Engineer: The target is a peptidase M10 metallopeptidase domain-containing protein from the Terrabacteria group: MPATREKVRLHLKVLENPDIPIGKMVNAMSEVYSTAGLDVEIVSTETLNLPHLKDVDVGTCTMGNITDEQKELFEYRNNVNDNELTVYFVRSTIPPYNGCAAHPLQRPGAVVTRVASVWTLGHEIGHVLGLQHVNNNDQLMTGNGTGNITNPPPDLNSSEIDTMRNSQYTTPN

The starting nanobody, numbered sequentially along its chain, is: QVQLVESGGGLVQAGGSLRLSCAASGSILSDYSSGWYRQAPGKQRELVAAITASGKLYYADSVKGRFTLSRDNAKNTVYLQMNSLKPEDTAVYYCNVNKDRPYWGQGTQVTVSS

Predicted structure:
């Protein structure tokens, strides 16, 4: 039975370019997401000059504990539709993570840092689409750091694919 | 290539103090996040304290109010002042700098006796 293709639509907001080019991160994400029948669409890319948010405080990086700096950063979402996601490319987070998918209510998106792996973008958007960590370095959602992924490209399992495709942030093509 | 040289570890009685130092090769601390991790036997390495390029600080809850992270960019050195030490602070302490990849020092043993 052919899978109906859906899409996830991203707006990229760049405070600091990552060491791995953004295009490589998008291509890596697209390779993995295609196995879920999801196309990745980059709707816009914008440079933001916000020196005070280049090193952003994300606290515990949990949905229930959003910092004031996260609230400020995620207000930079002009022309982003309700079913679209933002990605903020920053120099670092404090505490230092490769990325963080915690976001204010009604402001879906993620932060990706300068030192992120090629898989970090897809991993963090996976969280925004409802996925949780797994203890398996062959999978995109490994909780052991995406720099430790084995046998690339990493996998998505059938339960994860169902979750992603049922997300309010994935839409029919 | 970044080289990190740690010093200041040792044996200390509970309630005592130690000051750890980490000298980095090159003048890199103003541009990159750095800090300290620790690893006790049989446990995972955990973040103790970190400082960003812009100077923003983080401390693990278990050390807040007892440990102070500071940085001297002119000496390219980051410090961890550890006061009111407890036996549970016993671990190998690793300096870390996050540049193109994470760089680690050799580790320095801190042992807190009761």
């Amino acid at each position: 039975m052919p899978a109906t293709r859906e899409k996830v639509r991203l707006h990229l907001k760049v405070l600091e370019n990552p060491d791995i080019p953004i295009g490589k991160m998008v291509n890596a994400m697209s390779e993995v997401y295609s196995t879920a029948g999801l196309d990745v669409e980059i709707v816009s890319t914008e440079t933001l000059n916000l020196p005070h948010l280049k090193d952003v405080d994300v606290g515990t990086c949990t949905m229930g504990n959003i910092t004031d700096e996260q609230k400020e950063l995620f207000e930079y979402r002009n022309n982003v539709n309700d079913n679209e996601l933002t990605v903020y490319f920053v120099r670092s987070t404090i505490p230092p993570y490769n990325g963080c998918a915690a976001h204010p209510l009604q402001r879906p998106g993620a932060v990706v840092t300068r030192v992120a792996s090629v898989w970090t973008l897809g991993h963090e958007i996976g969280h925004v689409l409802g996925l949780q960590h797994v203890n398996n370095n062959d999978q995109l959602m490994t909780g052991n750091g995406t720099g430790n992924i084995t046998n690339p490209p990493p996998d998505l399992n059938s339960s994860e694919i169902d979750t992603m495709r049922n997300s309010q942030y994935t839409t029919p093509n | 290539q970044v080289q990190l040289v740690e010093s200041g570890g040792g044996l200390v009685q509970a309630g005592g103090s130690l000051r750890l130092s980490c000298a980095a090769s090159g003048s890199i601390l103003s541009d990159y996040s750095s800090g300290w991790y620790r690893q006790a036997p049989g446990k995972q390495r955990e973040l103790v304290a970190a400082i960003t390029a812009s100077g923003k600080l983080y401390y693990a809850d278990s050390v807040k109010g007892r440990f102070t992270l500071s940085r001297d960019n002119a000496k390219n050195t980051v410090y961890l002042q550890m006061n009111s030490l407890k036996p549970e602070d016993t671990a190998v302490y690793y300096c870390n700098v996050n540049k193109d990849r994470p760089y680690w020092g050799q580790g320095t043993q801190v042992t807190v006796s009761s």

Analyst: All structures and outcomes here are computed predictions about the interface, not measurements.

Engineer: What do Y32H in the binder's CDR1 and T52S in CDR2 do?

Analyst: Predicted affinity rises, and both changes carry forward. Y32 rests against target R114, whereas histidine hydrogen-bonds to it. Serine keeps threonine's hydroxyl and its hydrogen bond to target D55, but gives up contact with target I94. The new bond may explain the gain, though neither change is isolated.

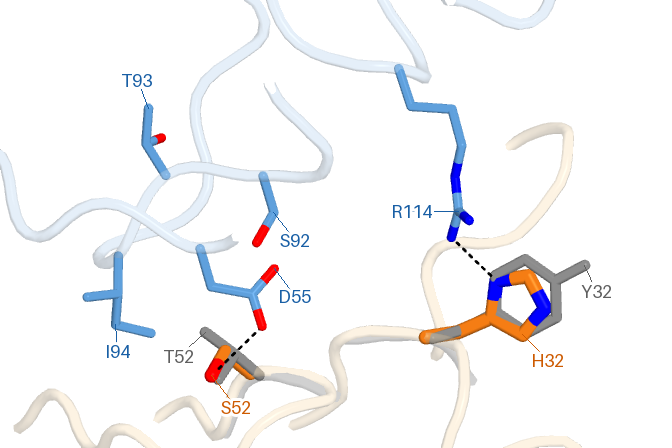
T52S and Y32H are shown with target D55, I94 and R114, with old side chains gray, new ones orange and target residues blue. These views use one predicted model apiece and draw its polar contacts as dashes; some don't hold up in repeat predictions, and the text doesn't count them.

Engineer: How about A53W with Y58L, both in CDR2?

Analyst: This mutant ranks far worse than the best design so far. Beforehand, A53 sits against target R91, and Y58 against target I94 and P95. The mutant has no reliable pose, so crowding by tryptophan and loss of the aromatic ring at 58 are only possible explanations.

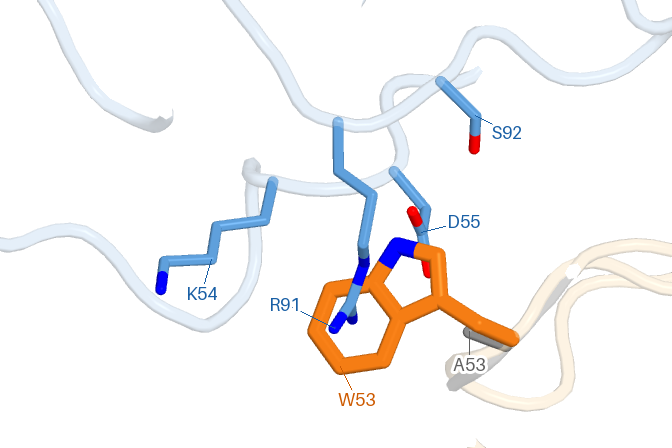
A53W is overlaid on the earlier pose beside target D55 and R91.

Engineer: And A53D with D100E in CDR3?

Analyst: Predicted affinity falls sharply. Aspartate might seem a good partner for target R91, and binder D100 only grazes target D19, yet the mutant cannot be placed confidently. Repulsion from nearby target D55 could contribute, but the two changes cannot be separated.

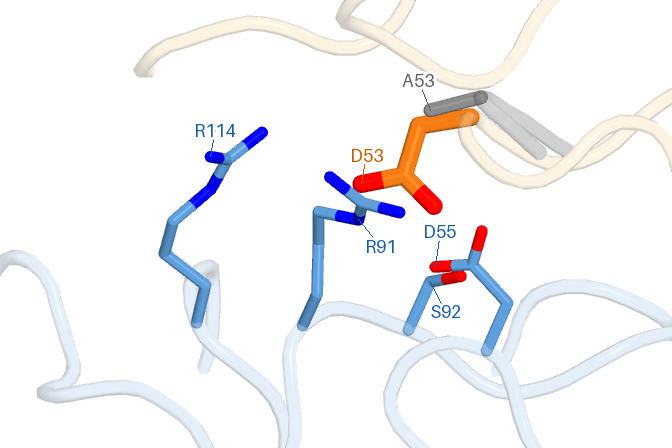
A53D is laid onto the earlier pose near target D55, R91 and R114.

Engineer: What does S33T in CDR1 do alone?

Analyst: Its predicted effect is positive, so it stays. Serine hardly reaches target P96, while threonine packs against it. The added methyl group probably supplies nonpolar surface that suits the proline ring.

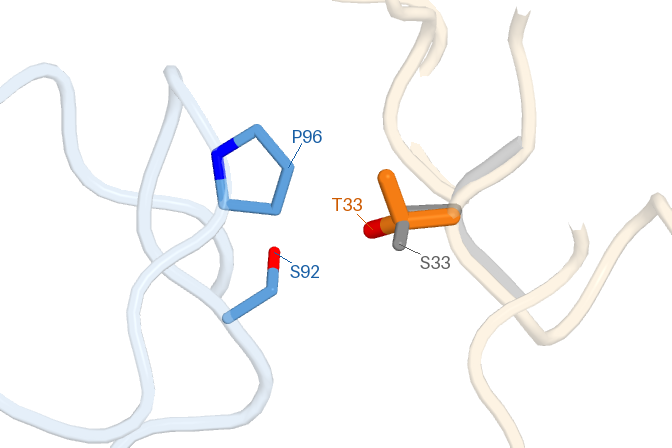
S33T appears with target S92 and P96.

Engineer: What about Y58F with K99G in CDR3?

Analyst: The pair ranks far worse. Phenylalanine still lies against target I94 and P95, and glycine, like lysine, only brushes target D19 and V115. These contacts do not explain the drop.

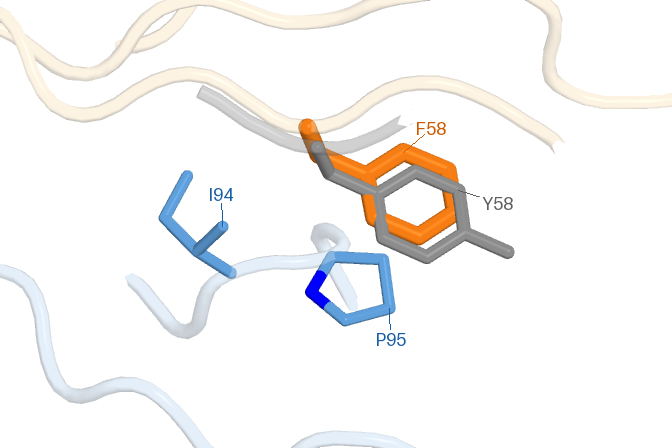
Y58F is shown beside target I94 and P95.

Engineer: Back at binder position 33, how does T33A fare?

Analyst: Predicted affinity falls steeply. Alanine loses the packing on target P96 and makes no steady target contact. Binder D31 also loses its salt bridge to target R114, and binder K56 its packing on target D55. Larger than serine or alanine, threonine may both reach the proline and steady the surrounding interface.

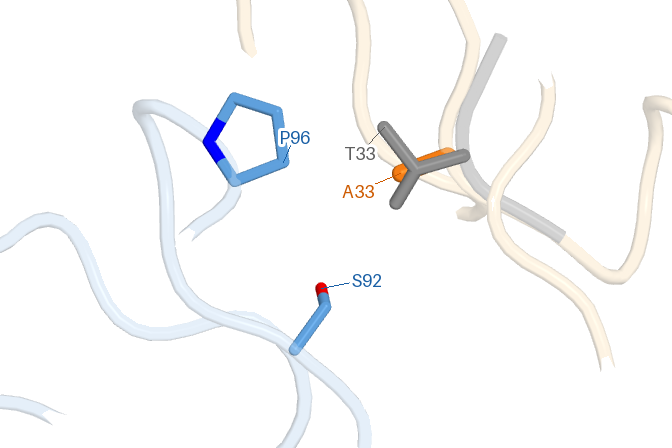
T33A is drawn with target S92 and P96.

Engineer: What happens with S52Y and L57G in CDR2?

Analyst: The predicted effect is strongly negative. S52 hydrogen-bonds to target D55 and L57 skims target I94, but the mutant's placement is too uncertain to assign contacts. Tyrosine may be too bulky for serine's site, or glycine may loosen the loop.

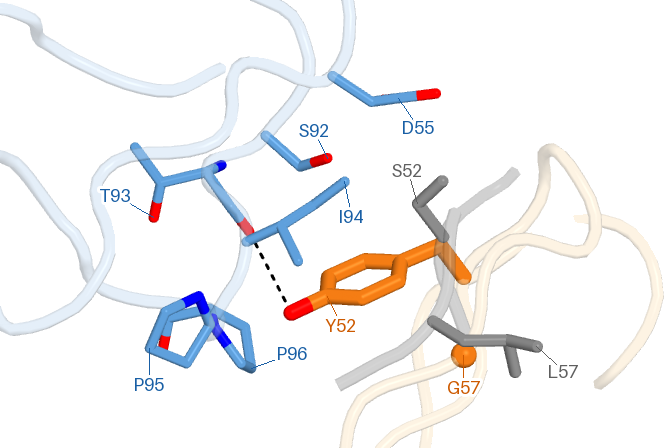
S52Y and L57G appear with target D55, I94, P95 and P96.

Engineer: Suppose the reversal H32Y comes with K99N?

Analyst: That ranks worse. Tyrosine trades the hydrogen bond to target R114 for packing, and binder D31 loses its salt bridge to the same arginine. N99 keeps only a faint contact with target V115. Weaker polar pairing around the arginine would fit the first mutant's result, although K99N may contribute.

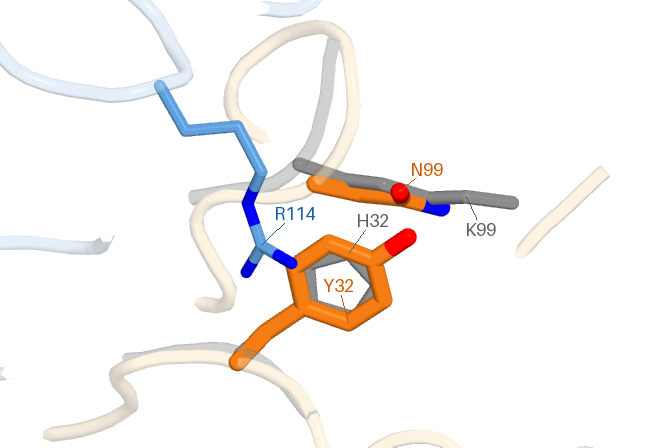
H32Y and K99N are shown with target R114.

Engineer: How do I51R and Y58F in CDR2 fare together?

Analyst: Predicted affinity falls a long way. I51 has only marginal contact with target I94, and no dependable pose emerges for the mutant. Position 51 usually faces into a nanobody's fold, where arginine could be disruptive. However, both mutants containing Y58F do badly, so the missing hydroxyl may matter too.

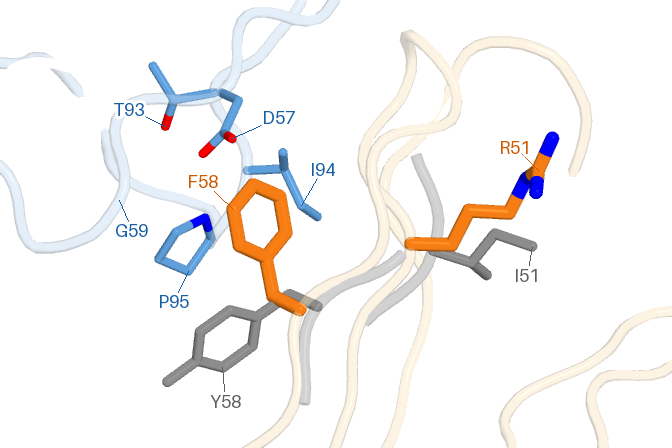
I51R and Y58F are superimposed on the earlier pose near target D57, I94 and P95.

Engineer: What about S52N by itself?

Analyst: It ranks far worse. Serine bonds to and nestles against target D55, whereas the asparagine mutant has no trustworthy pose. Asparagine can also donate hydrogen bonds, so polarity alone seems insufficient. As with tyrosine, size or geometry may be the obstacle.

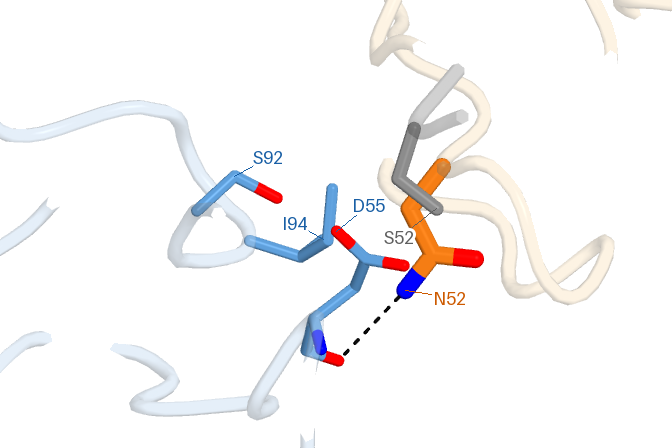
S52N is drawn beside target D55, S92 and I94.

Engineer: And S54D in CDR2 with N98L in CDR3?

Analyst: Predicted affinity rises, and both join the best design so far. Binder N98 scarcely meets target P96, while leucine packs against its ring. D54 loses serine's side-chain hydrogen bond to target D55, keeps the backbone one and packs there, bringing two negative charges close. Leucine's nonpolar contact may outweigh that repulsion, but neither change can be credited alone.

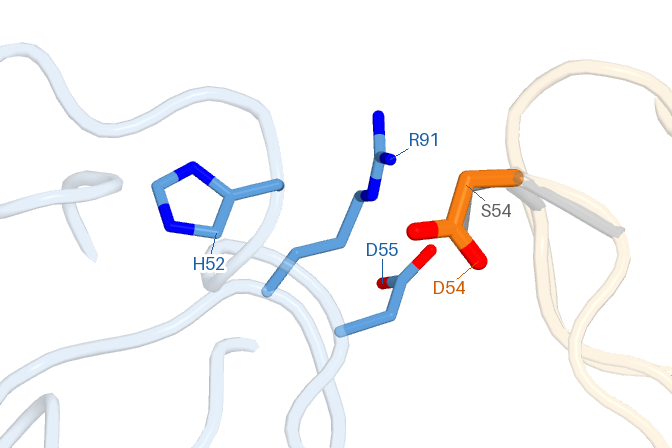
S54D appears with target H52, D55 and R91.

Engineer: What does K56Y do in CDR2?

Analyst: It has a large negative predicted effect. Lysine forms a salt bridge with target E69, hydrogen-bonds to the backbone of target H52 and D55, and packs against D55. The mutant cannot be positioned reliably. Tyrosine lacks the flexible chain and positive tip that probably suit this acidic patch.

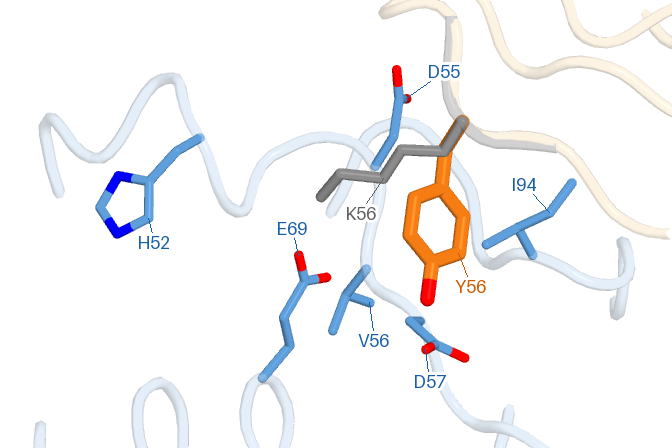
K56Y is overlaid on the earlier pose among target H52, D55 and E69.

Engineer: How about S52T with L98F?

Analyst: This mutant ranks far worse. Threonine preserves serine's contacts with target D55, and phenylalanine reaches beyond target P96 to target Y97, N98 and V115. Meanwhile, binder L47 shifts from target P96 to P95, binder A50 loses target P96, and binder A53 loses target R91. The larger ring may gain contacts by displacing its neighbors, though S52T could share responsibility.

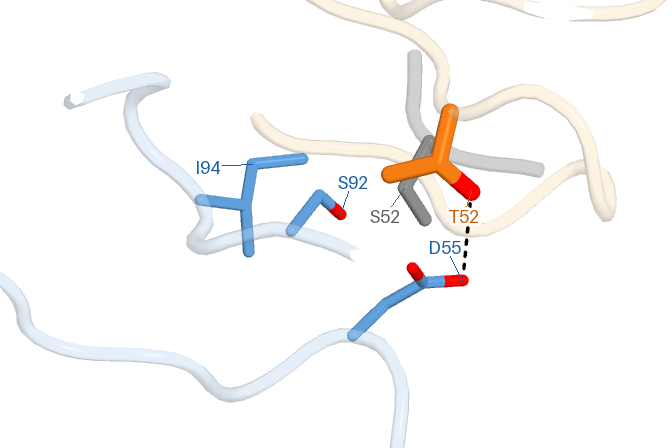
S52T is shown with target D55, S92 and I94.

Engineer: What is the effect of A53S?

Analyst: Predicted affinity falls sharply. Serine retains alanine's backbone hydrogen bond to target D55 and its packing on target R91, so the local contacts offer no explanation. Binder D31 does lose its salt bridge to target R114, suggesting an indirect cost.

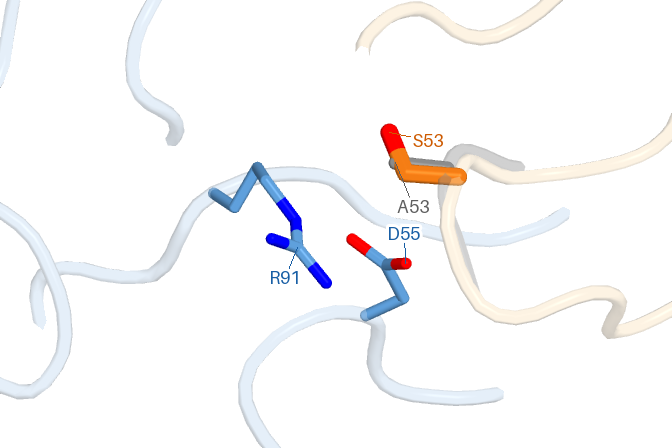
A53S is drawn with target D55 and R91.

Engineer: And D31S in CDR1 with L98P?

Analyst: The predicted effect is strongly negative. Serine keeps the backbone hydrogen bond to target R114 but loses aspartate's salt bridges to target R91 and R114. Proline replaces leucine's packing with glancing contacts to target P96 and V115. Either loss could account for the decline.

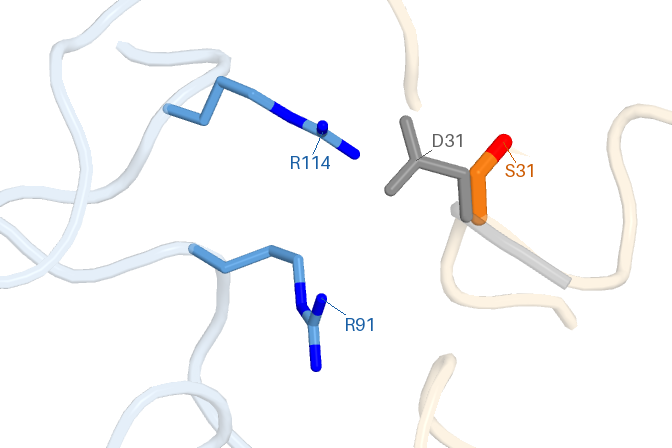
D31S appears beside target R91 and R114.

Engineer: Which design is best overall?

Analyst: The one carrying Y32H, S33T, T52S, S54D and N98L ranks far better than the start and has a confidently predicted interface: QVQLVESGGGLVQAGGSLRLSCAASGSILSDHTSGWYRQAPGKQRELVAAISADGKLYYADSVKGRFTLSRDNAKNTVYLQMNSLKPEDTAVYYCNVLKDRPYWGQGTQVTVSS

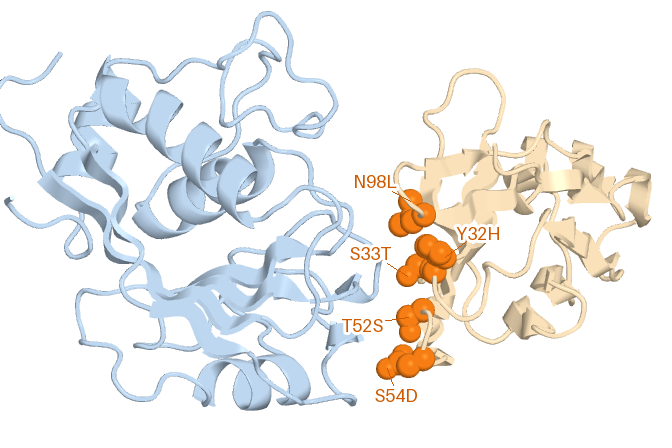
The whole final complex shows the target in pale blue, the binder in pale orange and side chains differing from the start as orange spheres.

Engineer: What does this target want from a binder?

Analyst: The predictions favor complementary charges at two sites: binder D31 facing target R91 and R114, and binder K56 facing target E69. Around target D55, they favor a small hydroxyl side chain at binder position 52, alanine at 53, and backbone hydrogen bonds from 53 and 54. Binder H32 and D54 belong to improving pairs, but their individual value is unresolved.

They also favor moderate nonpolar packing on target P96 from binder T33, L47, A50 and L98, with binder Y58 covering target I94 and P95. The clearest binder changes to avoid are T33A, S52N, A53S and K56Y. Bulky residues at 52 or 53, phenylalanine or proline at 98, and replacements for D31 or Y58 look unfavorable too, though that evidence comes only from paired changes.